Side-chain preferences of a minibinder against a YgiT-type zinc finger protein

The site on this YgiT-type zinc finger domain-containing protein posed a problem of mixed chemistry. Nonpolar side chains on a helix and its neighbouring strands and loops lay among acidic and basic groups, so a binder had to cover the greasy surface while leaving each charge either a partner or access to water. All structures and binding effects described here came from computation, and none was measured.

Target sequence: MVCDICGSEKARIRRITRTYGKGQDLLVIENIPVITCLHCGESYFTAETLHEIERIKLNRKSLAVERFVEVASFT

Starting minibinder, 88 residues: GKNEKIKVTKEQEGGDYFYARFRAKGLSKEEAIEAALENILKIAKEKDPSKYYTLIAHPRKSKKGRILVQAIARPTDKKTPEVEIIEQ

Co-folded model of the target and the binder:
């Protein structure tokens, strides 16, 4: 696909997982598409992806599922 | 100033919030973030000065050290809006 930054056709989609918030407000968003260009080395989201991330954050009660996670902490 | 060292390379509106992408030139990552957040707030306030905004920045750094910041201004009811910086 075409890189939005350098114009080469060597941009590719990768899927990543990110966490948002912390503690009891922790949200995990999986399979986020990030565009990575093999020519210029830039990584970026589309505006549509960023919009969707914000929509999920604001509507997490209806869009996210609850899972229990183990939390380890250095002291 | 900092405005000469940061360029808007894309702007977009989605629903009731604002997105812009900034390329930094000669700024540290922290300086680029600050400039991008200042500019996205200005863009949002020019469109609707009656609202408050949460500001979100996604800084990116290429292998060649170029800094790109994707920024969002999202409306909020809070008069003291939060700033979020999402590292990769």
């Amino acid at each position: 696909m075409v890189c939005d930054i350098c114009g080469s056709e060597k941009a590719r989609i990768r899927r990543i997982t990110r966490t948002y918030g912390k503690g009891q407000d922790l949200l995990v968003i999986e399979n986020i598409p990030v565009i990575t260009c093999l020519h210029c080395g830039e990584s970026y989201f589309t505006a549509e992806t960023l919009h969707e991330i914000e929509r999920i954050k604001l509507n997490r009660k209806s869009l996210a599922v609850e899972r229990f996670v183990e939390v380890a902490s250095f002291t | 100033g900092k405005n000469e060292k940061i360029k808007v390379t894309k702007e977009q509106e989605g629903g009731d919030y604002f997105y812009a992408r900034f390329r930094a030139k000669g700024l540290s990552k922290e300086e680029a973030i600050e400039a991008a957040l200042e500019n996205i707030l200005k863009i949002a306030k020019e469109k609707d000065p009656s609202k408050y905004y949460t500001l979100i920045a996604h800084p990116r750094k290429s292998k060649k050290g170029r800094i790109l910041v994707q920024a969002i201004a999202r409306p909020t009811d809070k008069k003291t809006p939060e700033v979020e910086i999402i590292e990769q």

The binder presented a sheet to the target. Its Y19, H58, Q70 and I72 gathered around L50 of the target helix, while its Y17 lay against target H51 and E54. Salt bridges flanked this centre: binder K10 and R21 paired with target D4, binder R74 with target E54, and binder E84 with target K57. Each variant carried one mutation and was compared with the template, meaning the best design up to that point.

1. G to L at position 14 gave a large predicted gain in binding. The glycine, in the binder's first strand, had only grazed target H51, whereas the leucine rested against A47, E48 and H51 of the target helix. A branched hydrocarbon side chain can cover a turn of helix that glycine leaves exposed, and this added burial probably accounted for the gain, perhaps helped by a stiffer strand. The variant became the template.

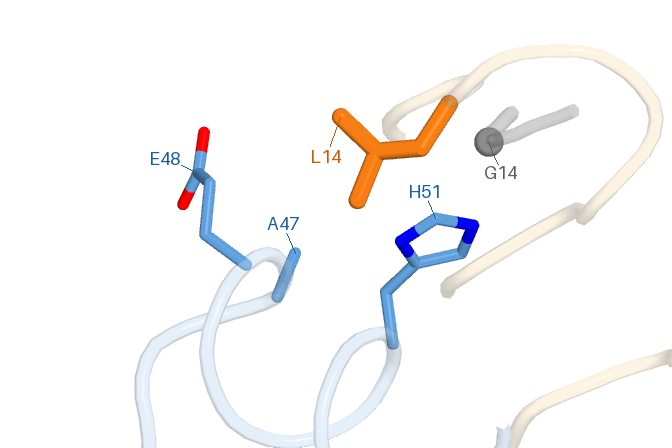
G to L at binder position 14 beside target A47, E48 and H51, with the old side chain in gray, the new one in orange and target residues in blue. Throughout, dashed lines are the polar contacts of just the one model drawn; the description keeps to bonds found in a majority of the models.

2. H to Y at position 58 was predicted to be harmful. Both rings, projecting from the third strand, lay against target L50, so tyrosine brought no new partner. Meanwhile binder Q70 lost its packing against target Y44, and binder R74 its packing against target E54. The larger ring may have crowded its neighbours in an already well-filled part of the interface. Histidine stayed.

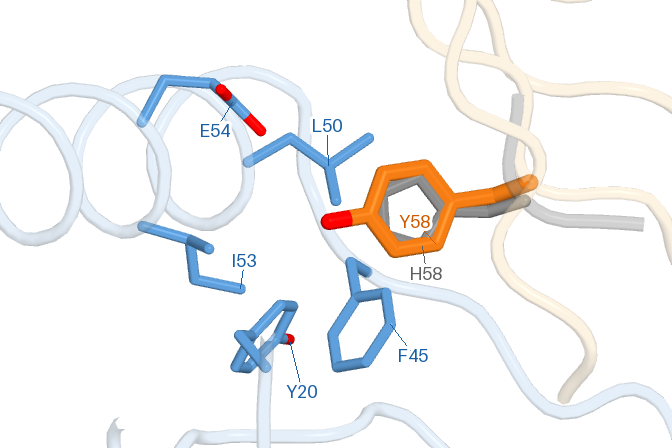
H to Y at binder position 58, with target Y20, F45, L50, I53 and E54.

3. With Y to G at position 19, predicted binding was greatly reduced. This second-strand tyrosine had covered target A47 and L50, in the middle of the nonpolar patch. The variant could not be placed reliably on the target, so there were no new contacts to interpret. Removing the whole side chain presumably left a hollow at the centre of the interface, and the mutation was dropped.

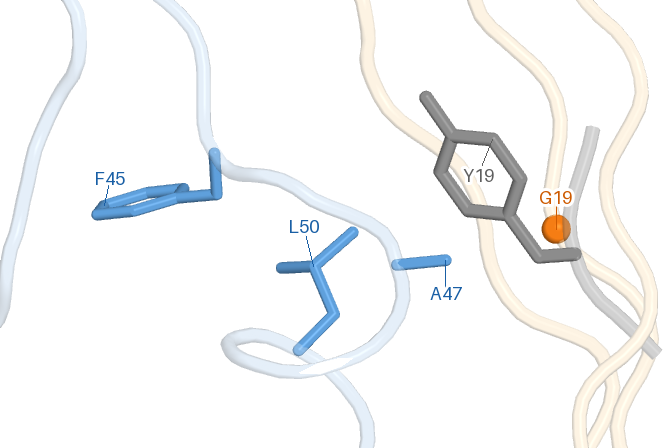
Y to G at binder position 19, with target F45, A47 and L50.

4. Q to Y at position 12 left predicted binding essentially unchanged. The first-strand glutamine had touched target A47 and hydrogen-bonded to target E48, and tyrosine kept only the A47 contact. Elsewhere, binder Y19 gained packing and a hydrogen bond with target H51, while binder K10 lost its salt bridge to target D4 and binder R74 its packing against target E54. These shifts may have roughly cancelled. The template kept glutamine.

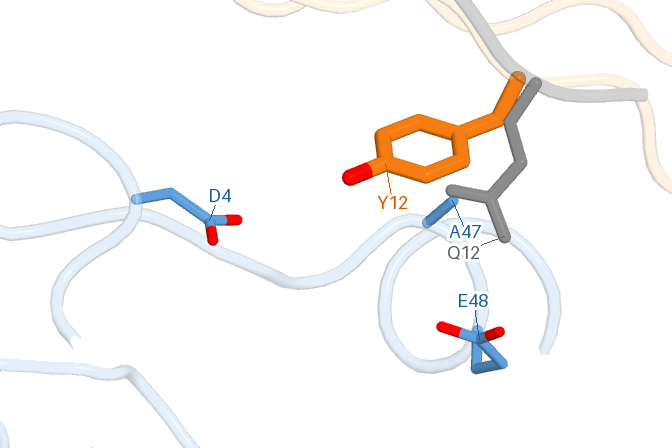
Q to Y at binder position 12, near target D4, A47 and E48.

5. Y to K at position 17 was predicted to be harmless, though it offered no advantage. From the second strand, tyrosine had spanned target H51 and E54, while lysine lay against E54 alone. Binder Y19 picked up target H51 and binder H58 formed a hydrogen bond to target R18, but binder Q12 lost its bond to target E48, and binder I56 and R74 no longer packed against E54. A long, positively charged chain beside a glutamate seemed an adequate substitute for the ring, although no salt bridge appeared. Tyrosine was retained.

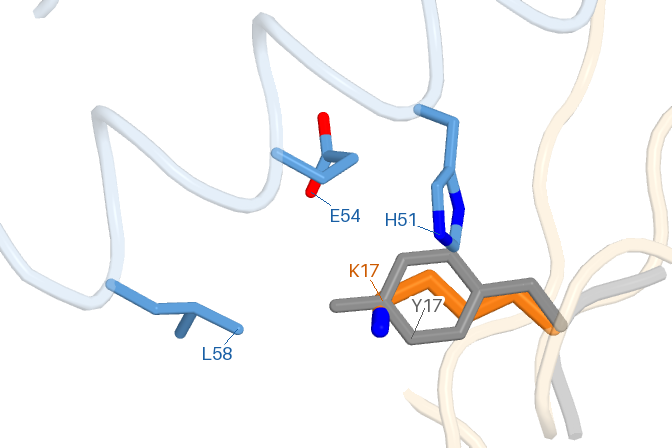
Y to K at binder position 17, with target H51, E54 and L58.

6. Y to Q at position 19 produced a large predicted loss. As with glycine, replacing the ring that covered target A47 and L50 left no trustworthy model of the complex. Glutamine has a sizeable side chain and suits a strand better than glycine does, so backbone flexibility alone was unlikely to explain both results. The patch more probably needed the broad, largely nonpolar face of the tyrosine, which remained in the template.

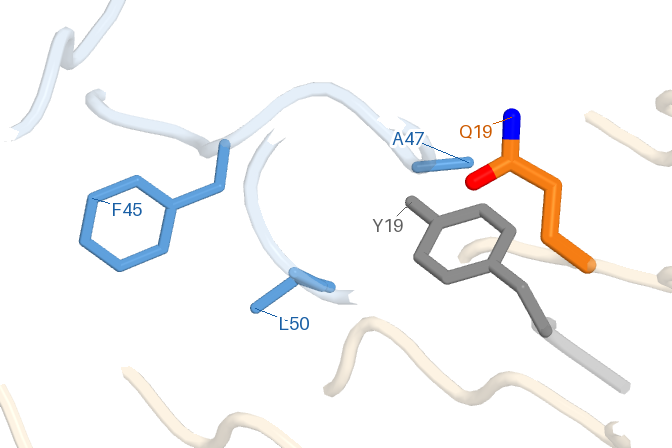
Y to Q at binder position 19, with target F45, A47 and L50.

7. Y to H at position 17 was predicted to weaken binding. Histidine touched the same target residues as tyrosine, H51 and E54, and the backbone of binder L14 even gained a hydrogen bond to H51. The contacts therefore did not explain the loss. One possibility was that the shorter histidine covered the helix less fully than either tyrosine or lysine. The mutation was not kept.

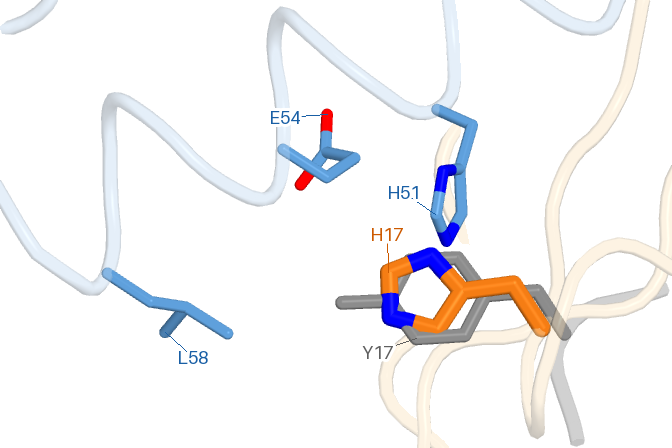
Y to H at binder position 17, beside target H51, E54 and L58.

8. Q to H at position 88 improved predicted binding. At the binder's C terminus, glutamine had made only glancing contact with target R18 and F45. Histidine settled against both and hydrogen-bonded to R18. An imidazole offers a flat face along with a nitrogen that can accept a hydrogen bond, which plausibly suited a phenylalanine and an arginine lying near each other. Binder Y19 also gained packing and a hydrogen bond with target H51, while binder R74 lost packing against target E54. This variant, carrying L14 and H88, became the template.

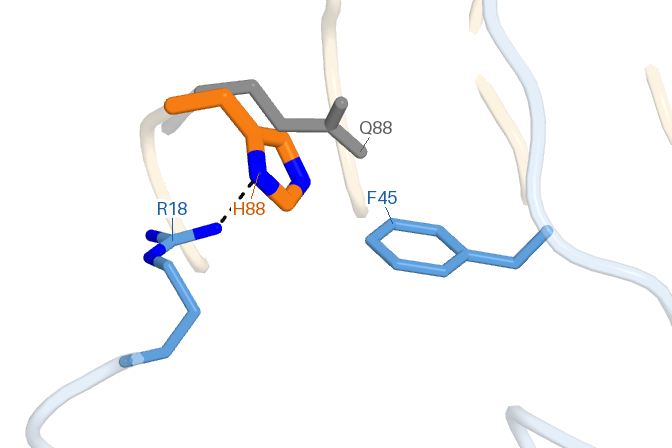
Q to H at binder position 88, with target R18 and F45.

9. K to E at position 10 was predicted to be very harmful. The first-strand lysine had lain against target D4 and formed a salt bridge with it, whereas glutamate found no lasting partner. Binder Y19 also lost its hold on target H51. Reversing the charge removed an attraction and put one carboxylate near another, and that repulsion could explain why this variant fared so much worse than variant 4, in which the bridge also lapsed. Lysine stayed.

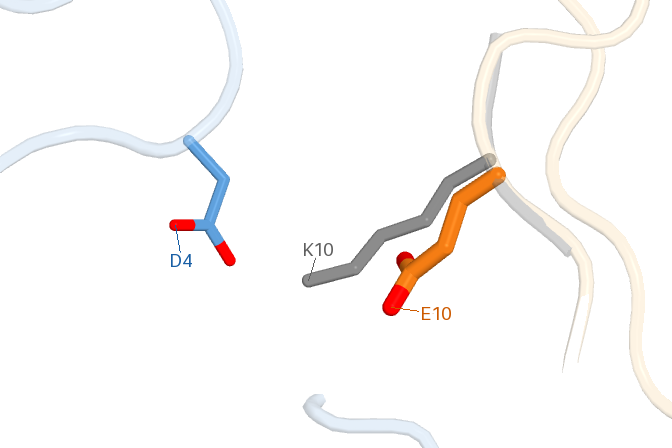
K to E at binder position 10, with target D4.

10. After I to T at position 86, predicted binding was about the same. Both residues, on the fifth strand, rested against target Y20, and binder R74 regained its packing against target E54. Threonine is branched at the beta carbon like isoleucine and retains a methyl group, which was apparently enough for this contact. The template kept isoleucine.

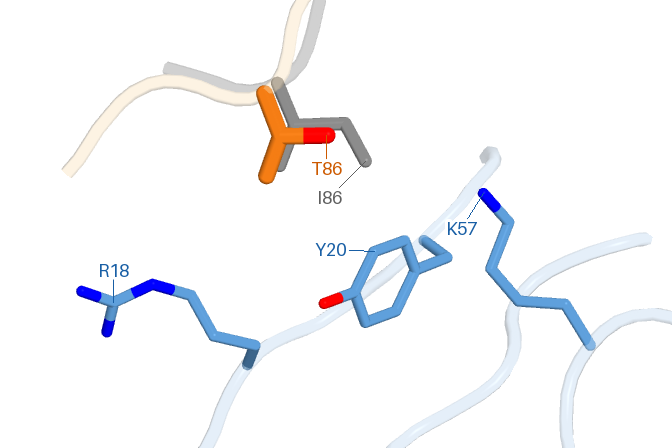
I to T at binder position 86, near target R18, Y20 and K57.

11. R to I at position 74 sharply reduced predicted binding. Reaching from the fourth strand, arginine had formed a salt bridge with target E54 and leaned on target L58, at the price of approaching the positive charge of target K57. Isoleucine avoided that repulsion and still touched E54, but it lost both the salt bridge and the L58 contact. A new hydrogen bond from binder Y19 to the backbone of target H51 did not compensate. Charge and reach probably both mattered here, and arginine was retained.

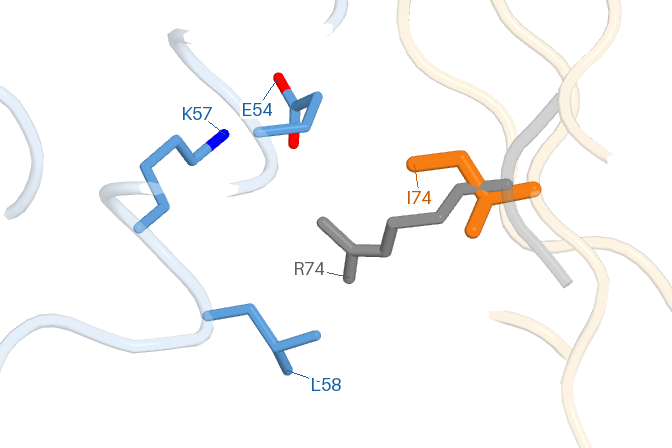
R to I at binder position 74, with target E54, K57 and L58.

12. R to Y at position 23 was predicted to be neutral. The second-strand arginine had scarcely reached target I5, and tyrosine made fuller contact with it. Binder R21 also came to lie against target Y44, and binder S62 hydrogen-bonded to target E42. The contacts gave no clear reason why these additions brought no benefit, and the mutation was not carried forward.

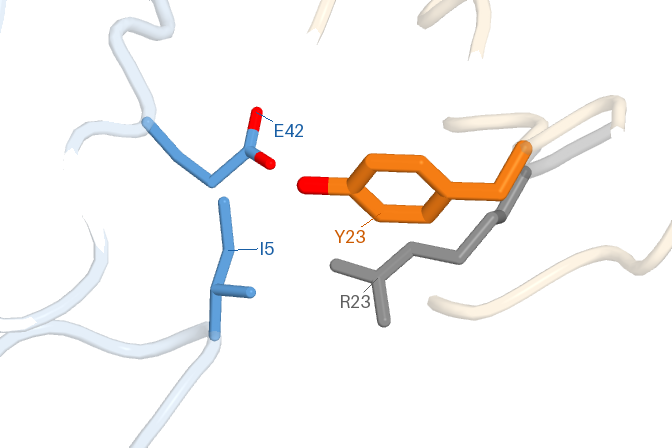
R to Y at binder position 23, near target I5 and E42.

13. Y to S at position 17 led to a large predicted loss. Where tyrosine had covered target H51 and E54, serine only brushed H51. Binder Y19 also lost its packing and hydrogen bond with H51, and the easing of the like-charge approach between binder R74 and target K57 did not offset this. Taken with the lysine and histidine variants, the result suggested that length mattered more than aromaticity at this position, since the shortest side chain fared worst. Tyrosine stayed.

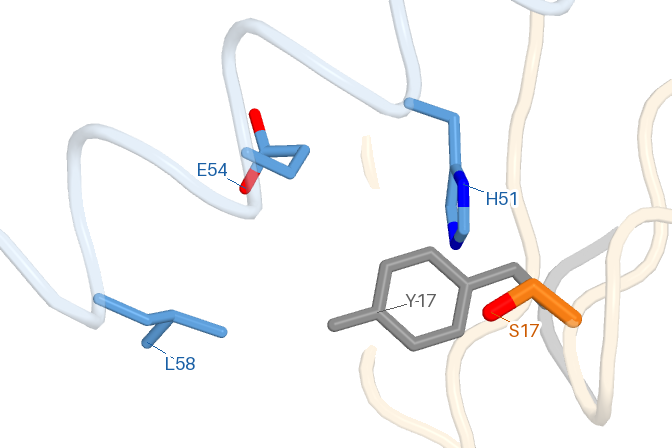
Y to S at binder position 17, with target H51, E54 and L58.

14. R to N at position 60 was predicted to strengthen binding. In the template, this loop arginine touched target S43 but sat close to another positive charge, target R14. Asparagine removed that pairing and made hydrogen bonds to target E42 and the backbone of target S43. Nearby, binder K63 gained contact with E42 and binder L68 with target I5 and E42, although binder Q70 lost its packing against target F45. A short neutral amide probably let the loop seat more comfortably against the target strand. N60 joined L14 and H88 in the template.

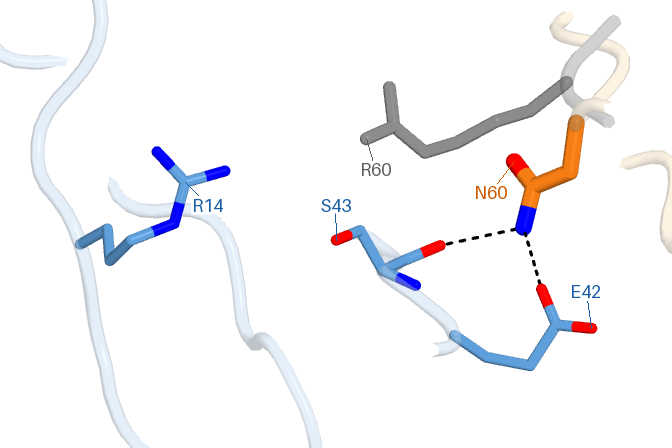
R to N at binder position 60, with target R14, E42 and S43.

15. K to Q at position 63 made no appreciable difference to predicted binding. The loop lysine had rested against target E42 without forming a salt bridge, and glutamine instead hydrogen-bonded to the backbone of target G41. One modest contact seemed to have replaced another of similar worth. The template kept lysine.

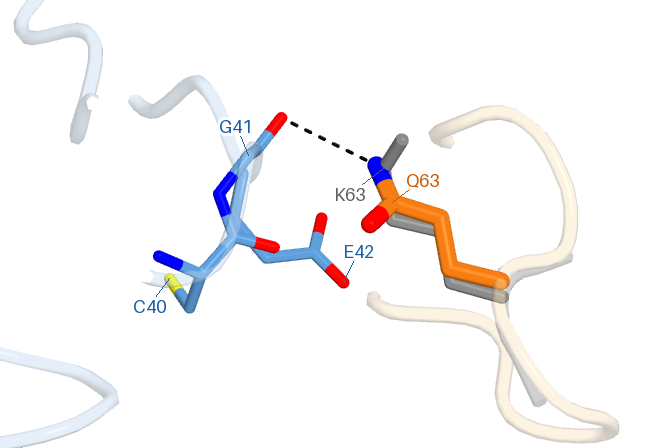
K to Q at binder position 63, near target C40, G41 and E42.

16. E to D at position 84 was predicted to be harmless. Both acids, from the fifth strand, formed a salt bridge with target K57, and the other contacts held. The target's flexible lysine could presumably adjust to a partner shorter by one methylene group. With no gain predicted, glutamate remained.

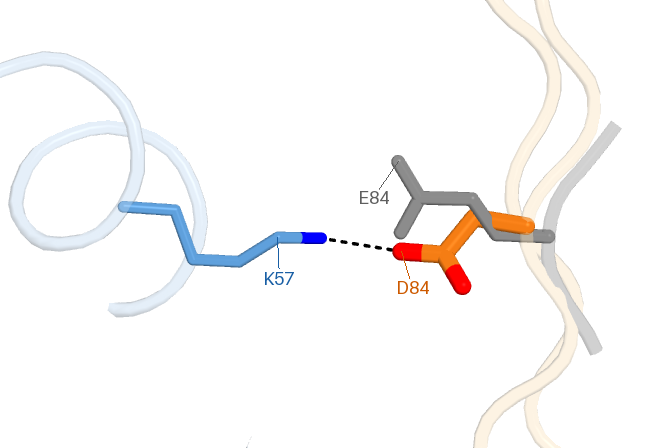
E to D at binder position 84, with target K57.

17. L to G at position 14 was predicted to weaken binding greatly. Leucine had covered target A47, E48 and H51, and the restored glycine kept no consistent contact. Its neighbours suffered too: binder Q12 came away from target A47 while regaining a hydrogen bond to target E48, binder Y17 lost target E54, and binder Y19 lost its hydrogen bond to target H51. Binder E84 also came near the like charge of E54. The result mirrored variant 1 and suggested that leucine helped position the surrounding side chains as well as burying surface itself. Leucine was kept.

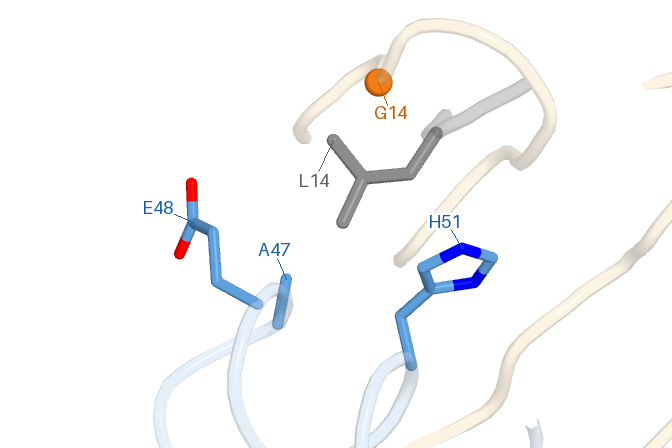
L to G at binder position 14, beside target A47, E48 and H51.

The best design overall was variant 14, which combined G to L at position 14, R to N at position 60 and Q to H at position 88. Its predicted binding was greatly improved over the start, and its interface was modelled with confidence. In that model binder H88 still lay against target F45, but its contacts with target R18 were no longer evident, making these the less certain part of its contribution.

Final sequence: GKNEKIKVTKEQELGDYFYARFRAKGLSKEEAIEAALENILKIAKEKDPSKYYTLIAHPNKSKKGRILVQAIARPTDKKTPEVEIIEH

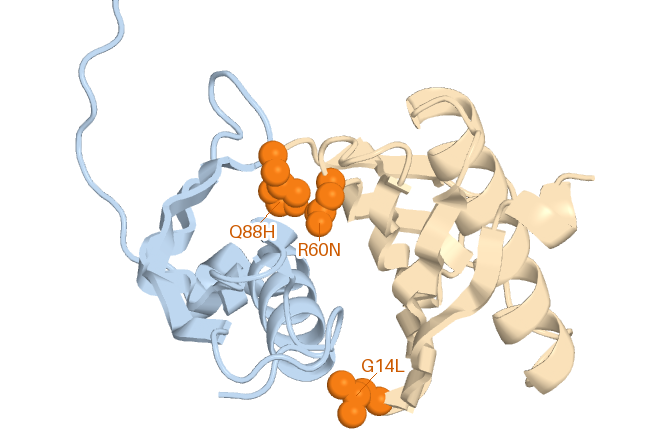
The whole final complex, with the target in pale blue, the binder in pale orange and the side chains that differ from the start as orange spheres.

Taken together, the predictions favored a binder that covered the target helix from A47 to E54 with substantial side chains. On the binder, that meant leucine at position 14, the aromatic ring of tyrosine at 19, and a long residue at 17, where tyrosine and lysine served about equally. More bulk was not always helpful, since histidine was preferred to tyrosine at position 58, beside target L50. Around this centre, the predictions favored complementary charges, particularly lysine at 10 for target D4 and arginine at 74 for target E54 and the nearby L58. They also favored a small neutral hydrogen-bonding residue at 60, facing target E42 and S43, and histidine at 88 against target F45. Binder positions 12, 23, 63, 84 and 86 each tolerated the one alternative tried. The changes to avoid, by these predictions, were stripping the side chain from 14, shortening 17, giving up the ring at 19, trading the arginine at 74 for a short hydrophobic residue, and placing like charges opposite target D4 or R14.